Substitutions in an antibody against a NIL domain-containing protein

The target was a NIL domain-containing protein from Lactobacillales.

Target sequence: ALVHNLKDNEVFARLSYVGYTTDEPLIAGLFRDFNVTANILYGNIEILQETPVGSLLVILSGESAQLKAALGTLRDHHVTVELIKGGQSL

Starting antibody Fv, numbered sequentially along each chain: VH: QVQLVQSGAEVKKPGASVKVSCKASGYTYTYQATHWVRQAPGQGLEWMGWIIIKSGKTNYAQKFQGRVTMTRDTSISTAYMELSRLRSDDTAVYYCARNNNIFEHLVDRVIDYWGQGTLVTVSS VL: DIQMTQSPSSLSASVGDRVTITCRASQSVDYFLNWYQQKPGKAPKLLIYAIEVLQSGVPSRFSGSGSGTDFTLTISSLQPEDFATYYCQQGYSSPITFGQGTKVEIK

Predicted structure:
């Protein structure tokens, strides 16, 4: 598969979390804290066995070390990070 | 699991109007857009517009501007599409289809779920 | 308006064949390129969104790829249930537009 629209400083990821609320403040904080920007392509909430699970499809952009730190912060806040494309050094 | 159930087939004369309903089942906390897409016999898919269920905001394809009206009744989870001044070339299957999104500005990017379609036949 | 042109308009293939359908947009659609499957008499079904992400329940033999203006849907090993018409669709800008469709028939 071709990783065409994905630049060297970008990762294509799915971010998953339990709950009905967006992690918009957490996502906005990535820019403030790490100079990492997020282009959100899709977001939904599904009920799995009576548990709400939110999902965001994003392109994250930033310097490699900052991207790694940003992903760690997301995981510390109980966000599951699935790297779909890019981010081999993360 | 989202299901969309549309009203039954209609036969209309030129000049008349038709109103197709689309009832959604399933609970959601997201913004929802109901898209209307039609398909003439043997032809491809043609987008007509969308309505955002919560706000009632609409966006119509230019081709249908002035002839289409999309509305909804949130109390019964139902969206409606009304097409006026019907012509024979409006004969098509009319689909409602839905996108759910946490972000309202993204409800028009993908169409996740489709109703079964409503055949509207316009003949003299 | 963004024009979506699919190729070929139809094809015949045998079970087990690798099938490739292309879609070209008249201008960049970023990541907002989706694929749908429609069987005769049925509503379309979303297969792939954001160029390459499979919708839940879609078999892994389906894959999407491409960039900017040129996109490909691939069925790695065609199955009898894959007889259908396939449509690409851009969601980048209004109006939303579909390709004209590619009908896949089994020999």
């Amino acid at each position: 598969a071709l990783v065409h629209n994905l630049k060297d400083n970008e990762v294509f990821a799915r971010l998953s979390y339990v709950g009905y609320t967006t992690d918009e403040p957490l996502i906005a904080g990535l820019f403030r804290d790490f100079n990492v920007t997020a282009n959100i392509l899709y977001g939904n909430i599904e009920i799995l066995q009576e548990t709400p699970v939110g999902s965001l499809l994003v392109i994250l952009s930033g310097e490699s070390a900052q991207l790694k730190a940003a992903l760690g912060t997301l995981r510390d806040h109980h966000v599951t990070v699935e790297l779909i494309k890019g981010g081999q050094s993360l | 699991q989202v299901q969309l159930v549309q009203s039954g087939a209609e036969v209309k004369k030129p000049g008349a109007s038709v109103k197709v309903s689309c009832k959604a089942s399933g609970y959601t906390y997201t913004y929802q857009a109901t898209h209307w897409v039609r398909q003439a016999p043997g032809q491809g898919l043609e987008w007509m517009g969308w309505i955002i269920i919560k706000s009632g905001k609409t966006n119509y394809a230019q081709k249908f501007q002035g002839r289409v009206t999309m509305t909804r009744d949130t109390s019964i989870s139902t969206a409606y599409m009304e097409l006026s001044r019907l012509r024979s070339d409006d004969t098509a299957v009319y689909y409602c289809a839905r996108n759910n999104n946490i972000f309202e500005h993204l409800v028009d990017r993908v169409i996740d779920y489709w109703g079964q379609g409503t055949l509207v036949t316009v003949s003299s | 308006d963004i024009q979506m042109t699919q190729s070929p308009s139809s094809l015949s293939a045998s079970v087990g064949d690798r099938v490739t359908i292309t879609c070209r947009a008249s201008q960049s659609v970023d990541y907002f390129l989706n694929w749908y499957q429609q069987k005769p008499g049925k509503a379309p079904k979303l297969l792939i969104y954001a160029i390459e992400v499979l919708q839940s329940g879609v078999p892994s033999r389906f894959s999407g790829s491409g960039s900017g203006t040129d996109f490909t849907l691939t069925i790695s090993s065609l199955q009898p249930e894959d007889f259908a018409t396939y449509y690409c669709q851009q969601g980048y800008s209004s109006p939303i537009t579909f390709g004209q469709g590619t009908k896949v028939e089994i020999k």

Every structure and binding effect described here was predicted by computation, not measured.

With heavy-chain Y29D in place, the first design appeared to match the predicted binding of the starting antibody, which remained the running best. The tyrosine, in CDR-H1, had rested against target Y20, whereas the aspartate made no steady contact. That ring contact therefore seemed dispensable at this stage.

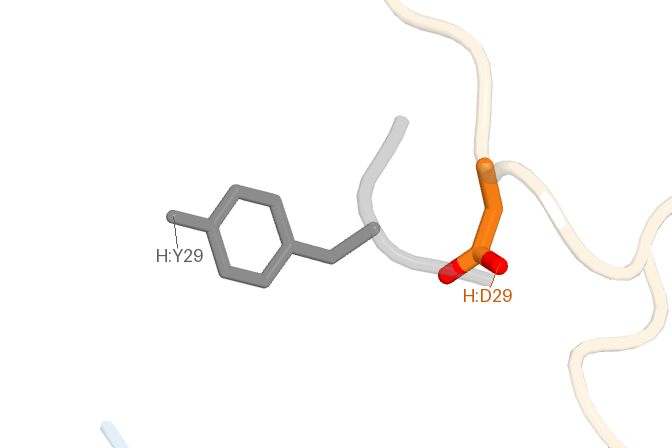
Heavy-chain Y29D, with the old binder laid onto the new pose and the old side chain gray, the new one orange and no target residue (blue in close-ups) near enough to draw. Dashes in these pictures mark polar contacts in a single prediction; the text goes by what most predictions agree on, which may be fewer bonds.

Heavy-chain L106N rendered the binder less potent in the prediction and was dropped. The CDR-H3 leucine had packed against target I40, which the asparagine only grazed. Heavy-chain N100 gained a hydrogen bond to target N44, but this apparently did not repay the loss of a hydrophobic pairing.

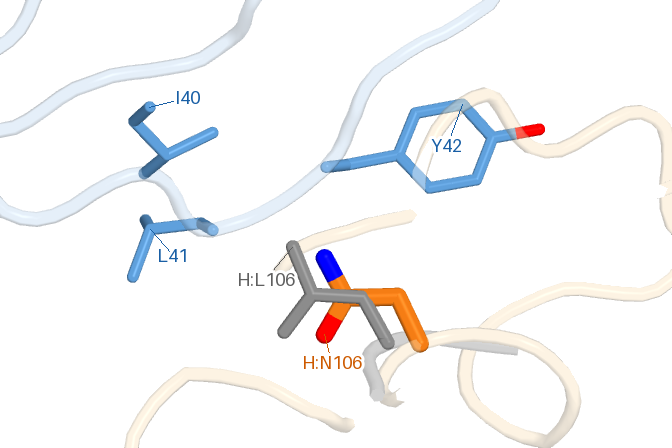
Heavy-chain L106N beside target I40, L41 and Y42.

Heavy-chain F103L appeared neutral for computed binding and was not kept. The CDR-H3 phenylalanine had spanned target T22, E24, I40 and L56, while the smaller leucine just brushed I40. The salt bridge from light-chain E52 to target K85 also disappeared. The contacts did not explain why these losses cost so little.

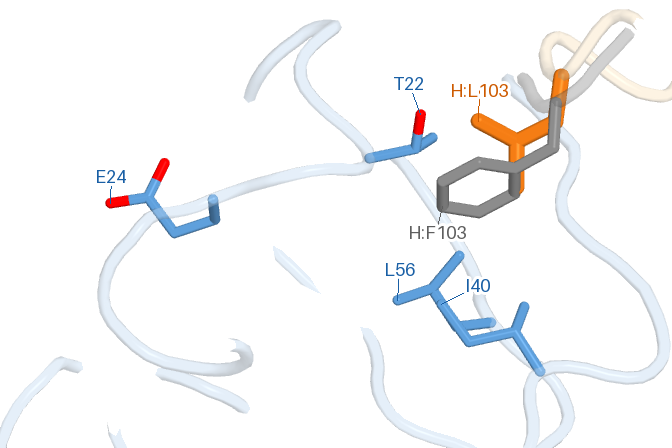
Heavy-chain F103L beside target T22, E24, I40 and L56.

The model indicated that heavy-chain N100L left the interface about as strong as before, so the running best stood. A backbone hydrogen bond from this CDR-H3 position to target Y42 gave way to packing against Y42 and N44, and the pose shifted. Heavy-chain L106 and R109 gained contact with target Y42, while heavy-chain D112 lost its hydrogen bond to it. Gains and losses may have cancelled.

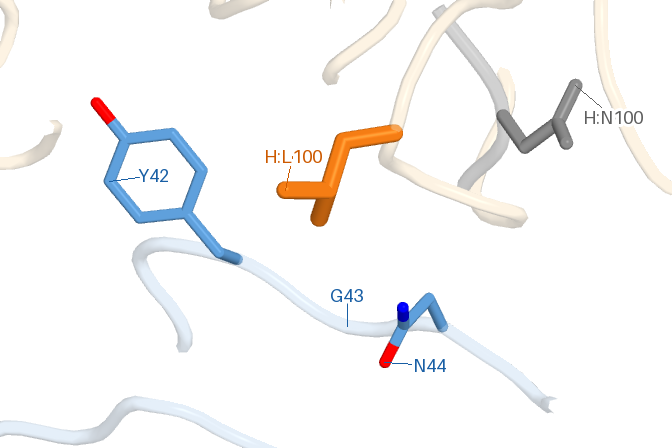
Heavy-chain N100L beside target Y42, G43 and N44.

Of the running best and the light-chain Y31N design, the better predicted binder was the new design, which was carried forward. The CDR-L1 tyrosine had lain against target F12, L41 and I59. Asparagine kept the L41 contact, met target L2 and V3, and hydrogen-bonded to the backbone of A1 and V3. Its small amide, able to both donate and accept hydrogen bonds, probably suited the exposed backbone at the start of the target chain.

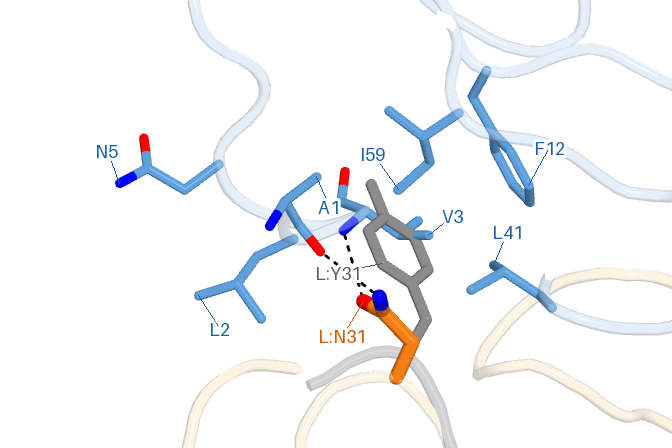
Light-chain Y31N beside target A1, L2, V3, F12, L41 and I59.

With heavy-chain Y27A in place, the binder was predicted to match the running best, and the substitution was set aside. The CDR-H1 tyrosine had touched target I47, while alanine had no lasting partner. As at heavy-chain position 29, a ring in this loop seemed to contribute little.

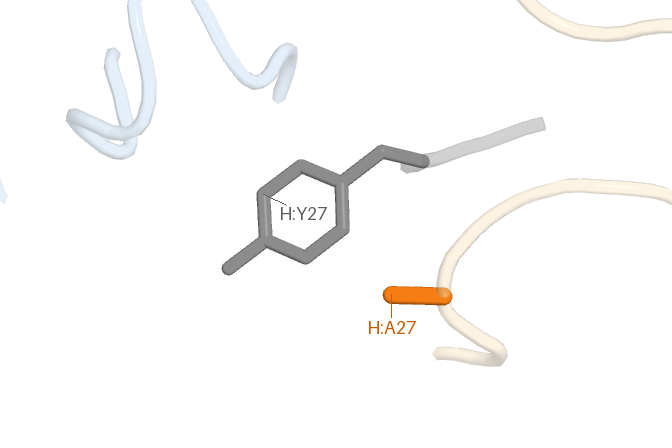
Heavy-chain Y27A, with the old binder laid onto the new pose and no target residue near enough to draw.

Together, heavy-chain D112H, light-chain Y49M and light-chain E52L rendered the binder more potent in the prediction, and all three were kept. In CDR-H3, the histidine only skimmed target Y42, to which the aspartate had hydrogen-bonded. The framework methionine retained the tyrosine's packing against target Y42 and L57 but lost its hydrogen bond to R14. In CDR-L2, leucine gave up the salt bridge to target K85, kept contact with V3 and added F12. Exposed polar bonds often earn little because water competes for them, so hydrophobic packing may have been worth more, though no single substitution could be credited.

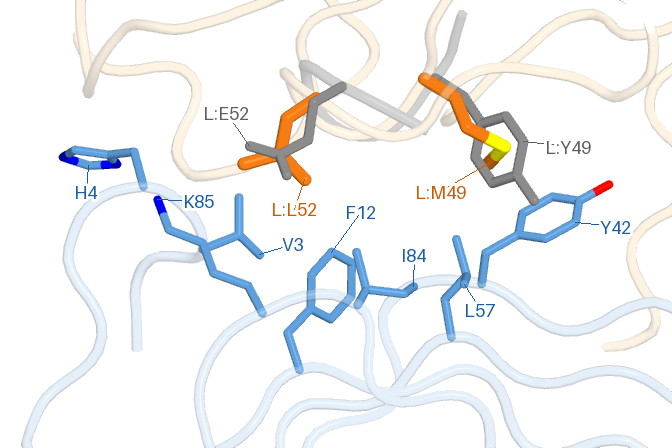
Light-chain E52L and Y49M beside target V3, F12, Y42, L57 and K85.

Light-chain F32I appeared to boost computed binding and joined the running best. The CDR-L1 phenylalanine had contacted target L41, and isoleucine reached both L41 and Y42. Heavy-chain R109 also gained a hydrogen bond to the backbone of target L41. The smaller, branched side chain plausibly let both antibody chains settle more closely against this strand.

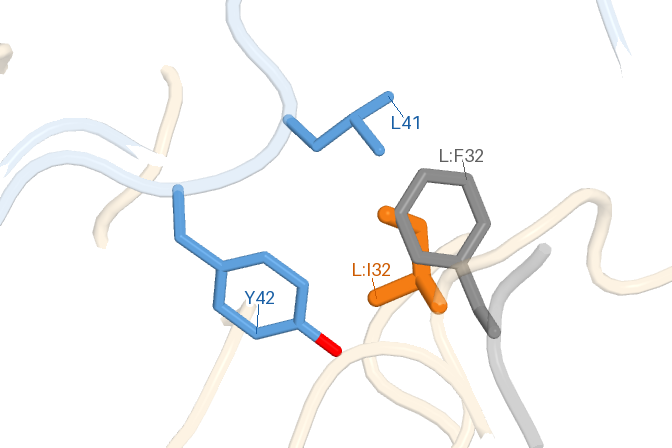
Light-chain F32I beside target L41 and Y42.

The model indicated that heavy-chain F103D with light-chain N31L and L54I weakened the interface, and the design was discarded. The aspartate lost the phenylalanine's contacts with target T22, I40, G43 and L56. Leucine at light-chain 31 lay against target L2, L41 and I59 but could not reproduce the asparagine's hydrogen bonds. Light-chain position 54, in CDR-L2, merely lost a faint contact with target R14. Either the charge near a largely hydrophobic patch or the missing hydrogen bonds could have been responsible.

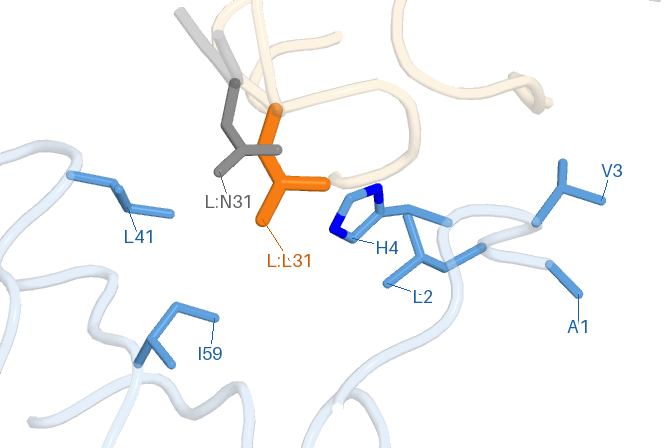
Light-chain N31L beside target A1, L2, V3, L41 and I59.

Between the running best and a design carrying heavy-chain R109P with light-chain N31V and L33Y, the better predicted binder was by far the running best, which stayed. The new design could not be placed reliably on the target, so its contacts were unknown. It removed the arginine that bonded to the backbone of target L41 and leaned on Y42, along with the asparagine that held A1 and V3. Proline might also have distorted CDR-H3, and tyrosine might have crowded CDR-L1, where the leucine had scarcely reached the target.

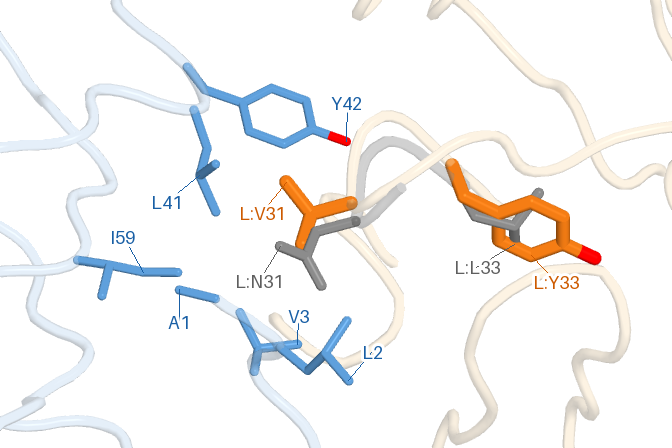
Light-chain N31V and L33Y, laid onto the earlier design's pose, beside target A1, V3, L41 and Y42.

With heavy-chain I102L and Y113A and light-chain L52I in place, the binder appeared to equal the running best in the prediction, and none was retained. Leucine at heavy-chain 102 preserved the packing against target T22, G43, N44, I45 and G54, as well as the backbone hydrogen bond with G43. The alanine removed only glancing contacts with target I45, E46 and I47. Isoleucine at light-chain 52 kept target F12 but lost V3. Similar hydrophobic side chains seemed to do much the same work.

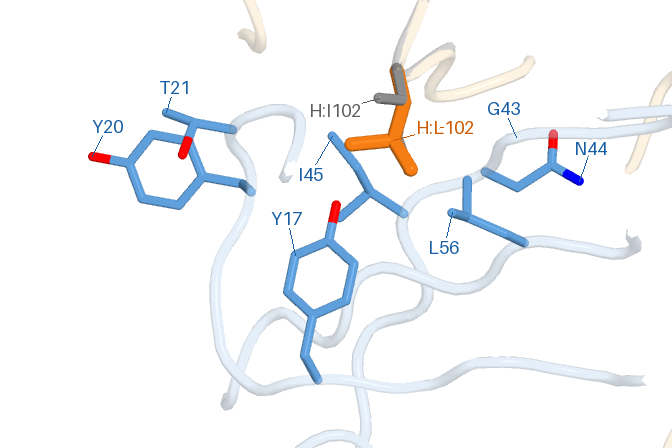
Heavy-chain I102L beside target G43, N44, I45 and L56.

Heavy-chain N100R, L106N and R109D rendered the binder far less potent in the prediction and were dropped. The new arginine kept the position's backbone hydrogen bond with target I45 and formed a salt bridge with E46. However, the asparagine lost the leucine's packing against target Y42, and the aspartate still touched Y42 but no longer bonded to the L41 backbone. Light-chain contacts with both target residues also slipped. A loosened grip there probably outweighed the salt bridge, consistent with the earlier result for L106N alone.

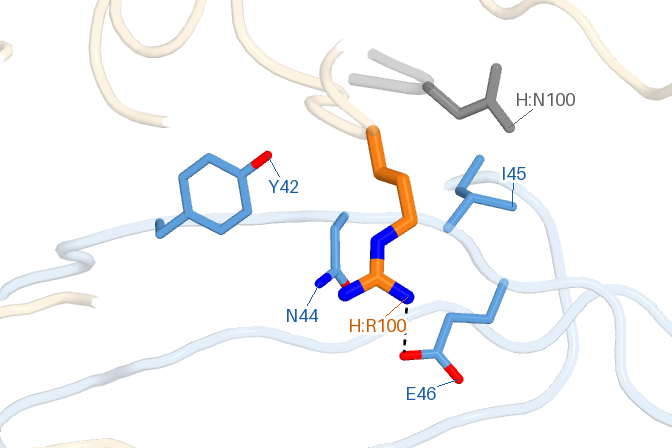
Heavy-chain N100R beside target Y42, N44, I45 and E46.

Light-chain D30Q appeared neutral for computed binding, leaving the running best unchanged. The CDR-L1 aspartate had only brushed target A1, and glutamine found no steady partner, so there was probably little to lose.

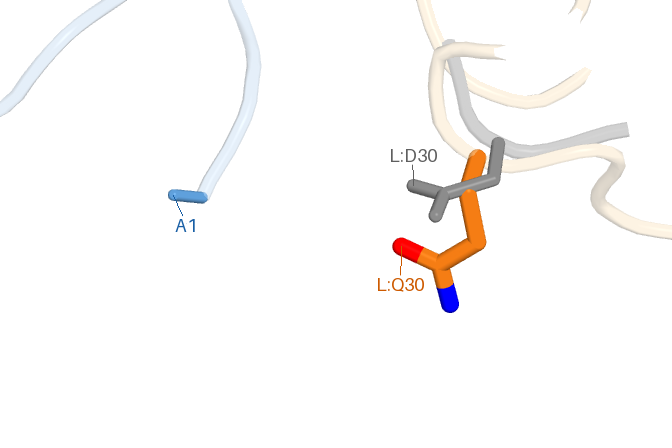
Light-chain D30Q beside target A1.

The model indicated that light-chain N31Y, L52E and V53T greatly weakened the interface, and they were not kept. The first two restored starting residues. Tyrosine touched target V3 and F12 without the hydrogen bonds to the target backbone, and glutamate left those same residues without regaining its salt bridge to K85. In CDR-L2, threonine hydrogen-bonded to target R14 but gave up the valine's packing against F12, L57 and I84. The combined loss of backbone bonds and hydrophobic cover was a likely cause.

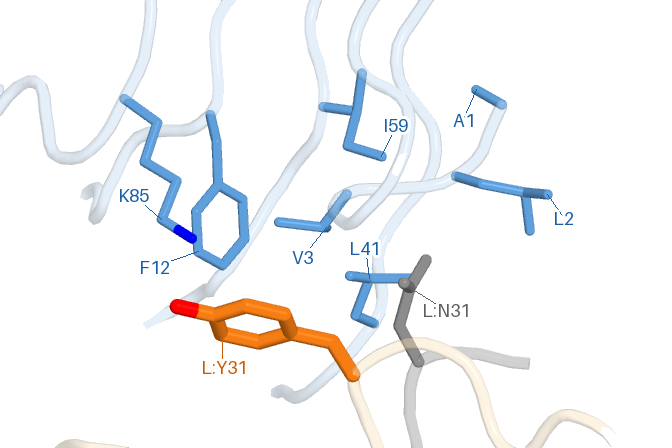
Light-chain N31Y beside target A1, V3, F12 and L41.

Of the running best and the heavy-chain N101Y design, neither was the better predicted binder, so the running best stood. Both side chains at this CDR-H3 position only skimmed target G43 and N44. Heavy-chain Y29 gained a hydrogen bond to the backbone of target Y20, while heavy-chain F103 lost contact with target L56, and these changes may have balanced.

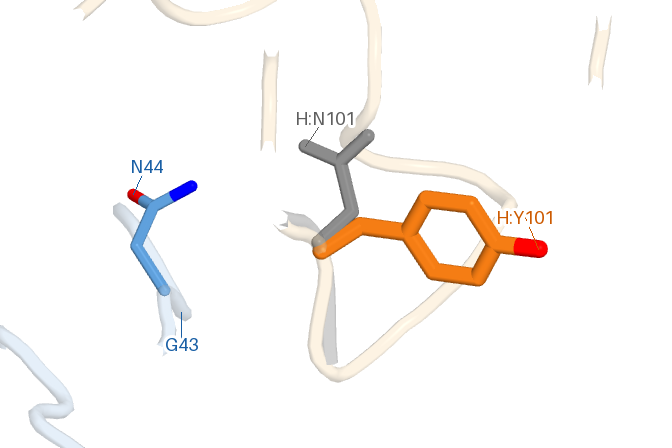
Heavy-chain N101Y beside target G43 and N44.

The best design overall carried heavy-chain D112H and light-chain Y31N, F32I, Y49M and E52L. It had a confidently modelled interface and was predicted to bind far better than the starting antibody.

Final sequence: VH: QVQLVQSGAEVKKPGASVKVSCKASGYTYTYQATHWVRQAPGQGLEWMGWIIIKSGKTNYAQKFQGRVTMTRDTSISTAYMELSRLRSDDTAVYYCARNNNIFEHLVDRVIHYWGQGTLVTVSS VL: DIQMTQSPSSLSASVGDRVTITCRASQSVDNILNWYQQKPGKAPKLLIMAILVLQSGVPSRFSGSGSGTDFTLTISSLQPEDFATYYCQQGYSSPITFGQGTKVEIK

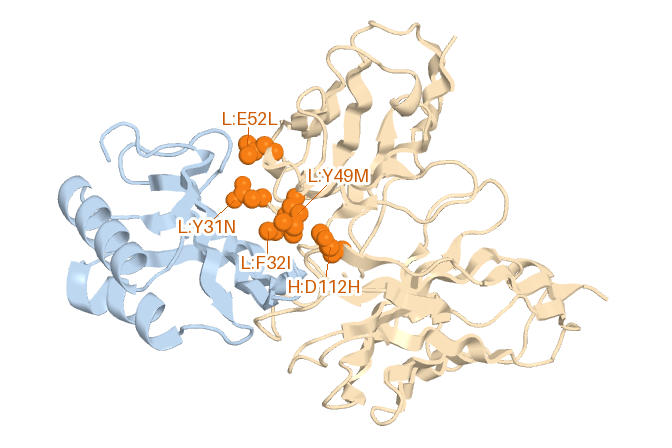
The final complex, with the target pale blue, the binder pale orange and the side chains that differ from the start as orange spheres.

The predictions favored a binder that gripped the target strand from I40 to I45, especially L41 and Y42. Isoleucine at light-chain 32 and leucine at heavy-chain 106 had the most direct support there. Heavy-chain R109 bonded to the strand's backbone, as did the main chain at heavy-chain 100 and 102, the latter accepting isoleucine or leucine. The predictions also favored asparagine at light-chain 31 to pair with the backbone of target A1 and V3. Hydrophobic residues at light-chain 49, 52 and 53 appeared to suit the surface around target F12 and L57, though that evidence came from combined substitutions.

The predictions argued against trading hydrophobic cover for polar groups, as at heavy-chain 106, or giving up the hydrogen bonds of light-chain N31. Designs that replaced heavy-chain R109 or put a charge at heavy-chain 103 also fared worse, although always with other substitutions present. Salt bridges to target K85 or E46 did not mark out the better designs, and the substitutions tried at heavy-chain 27, 29 and 101 and light-chain 30 made little predicted difference.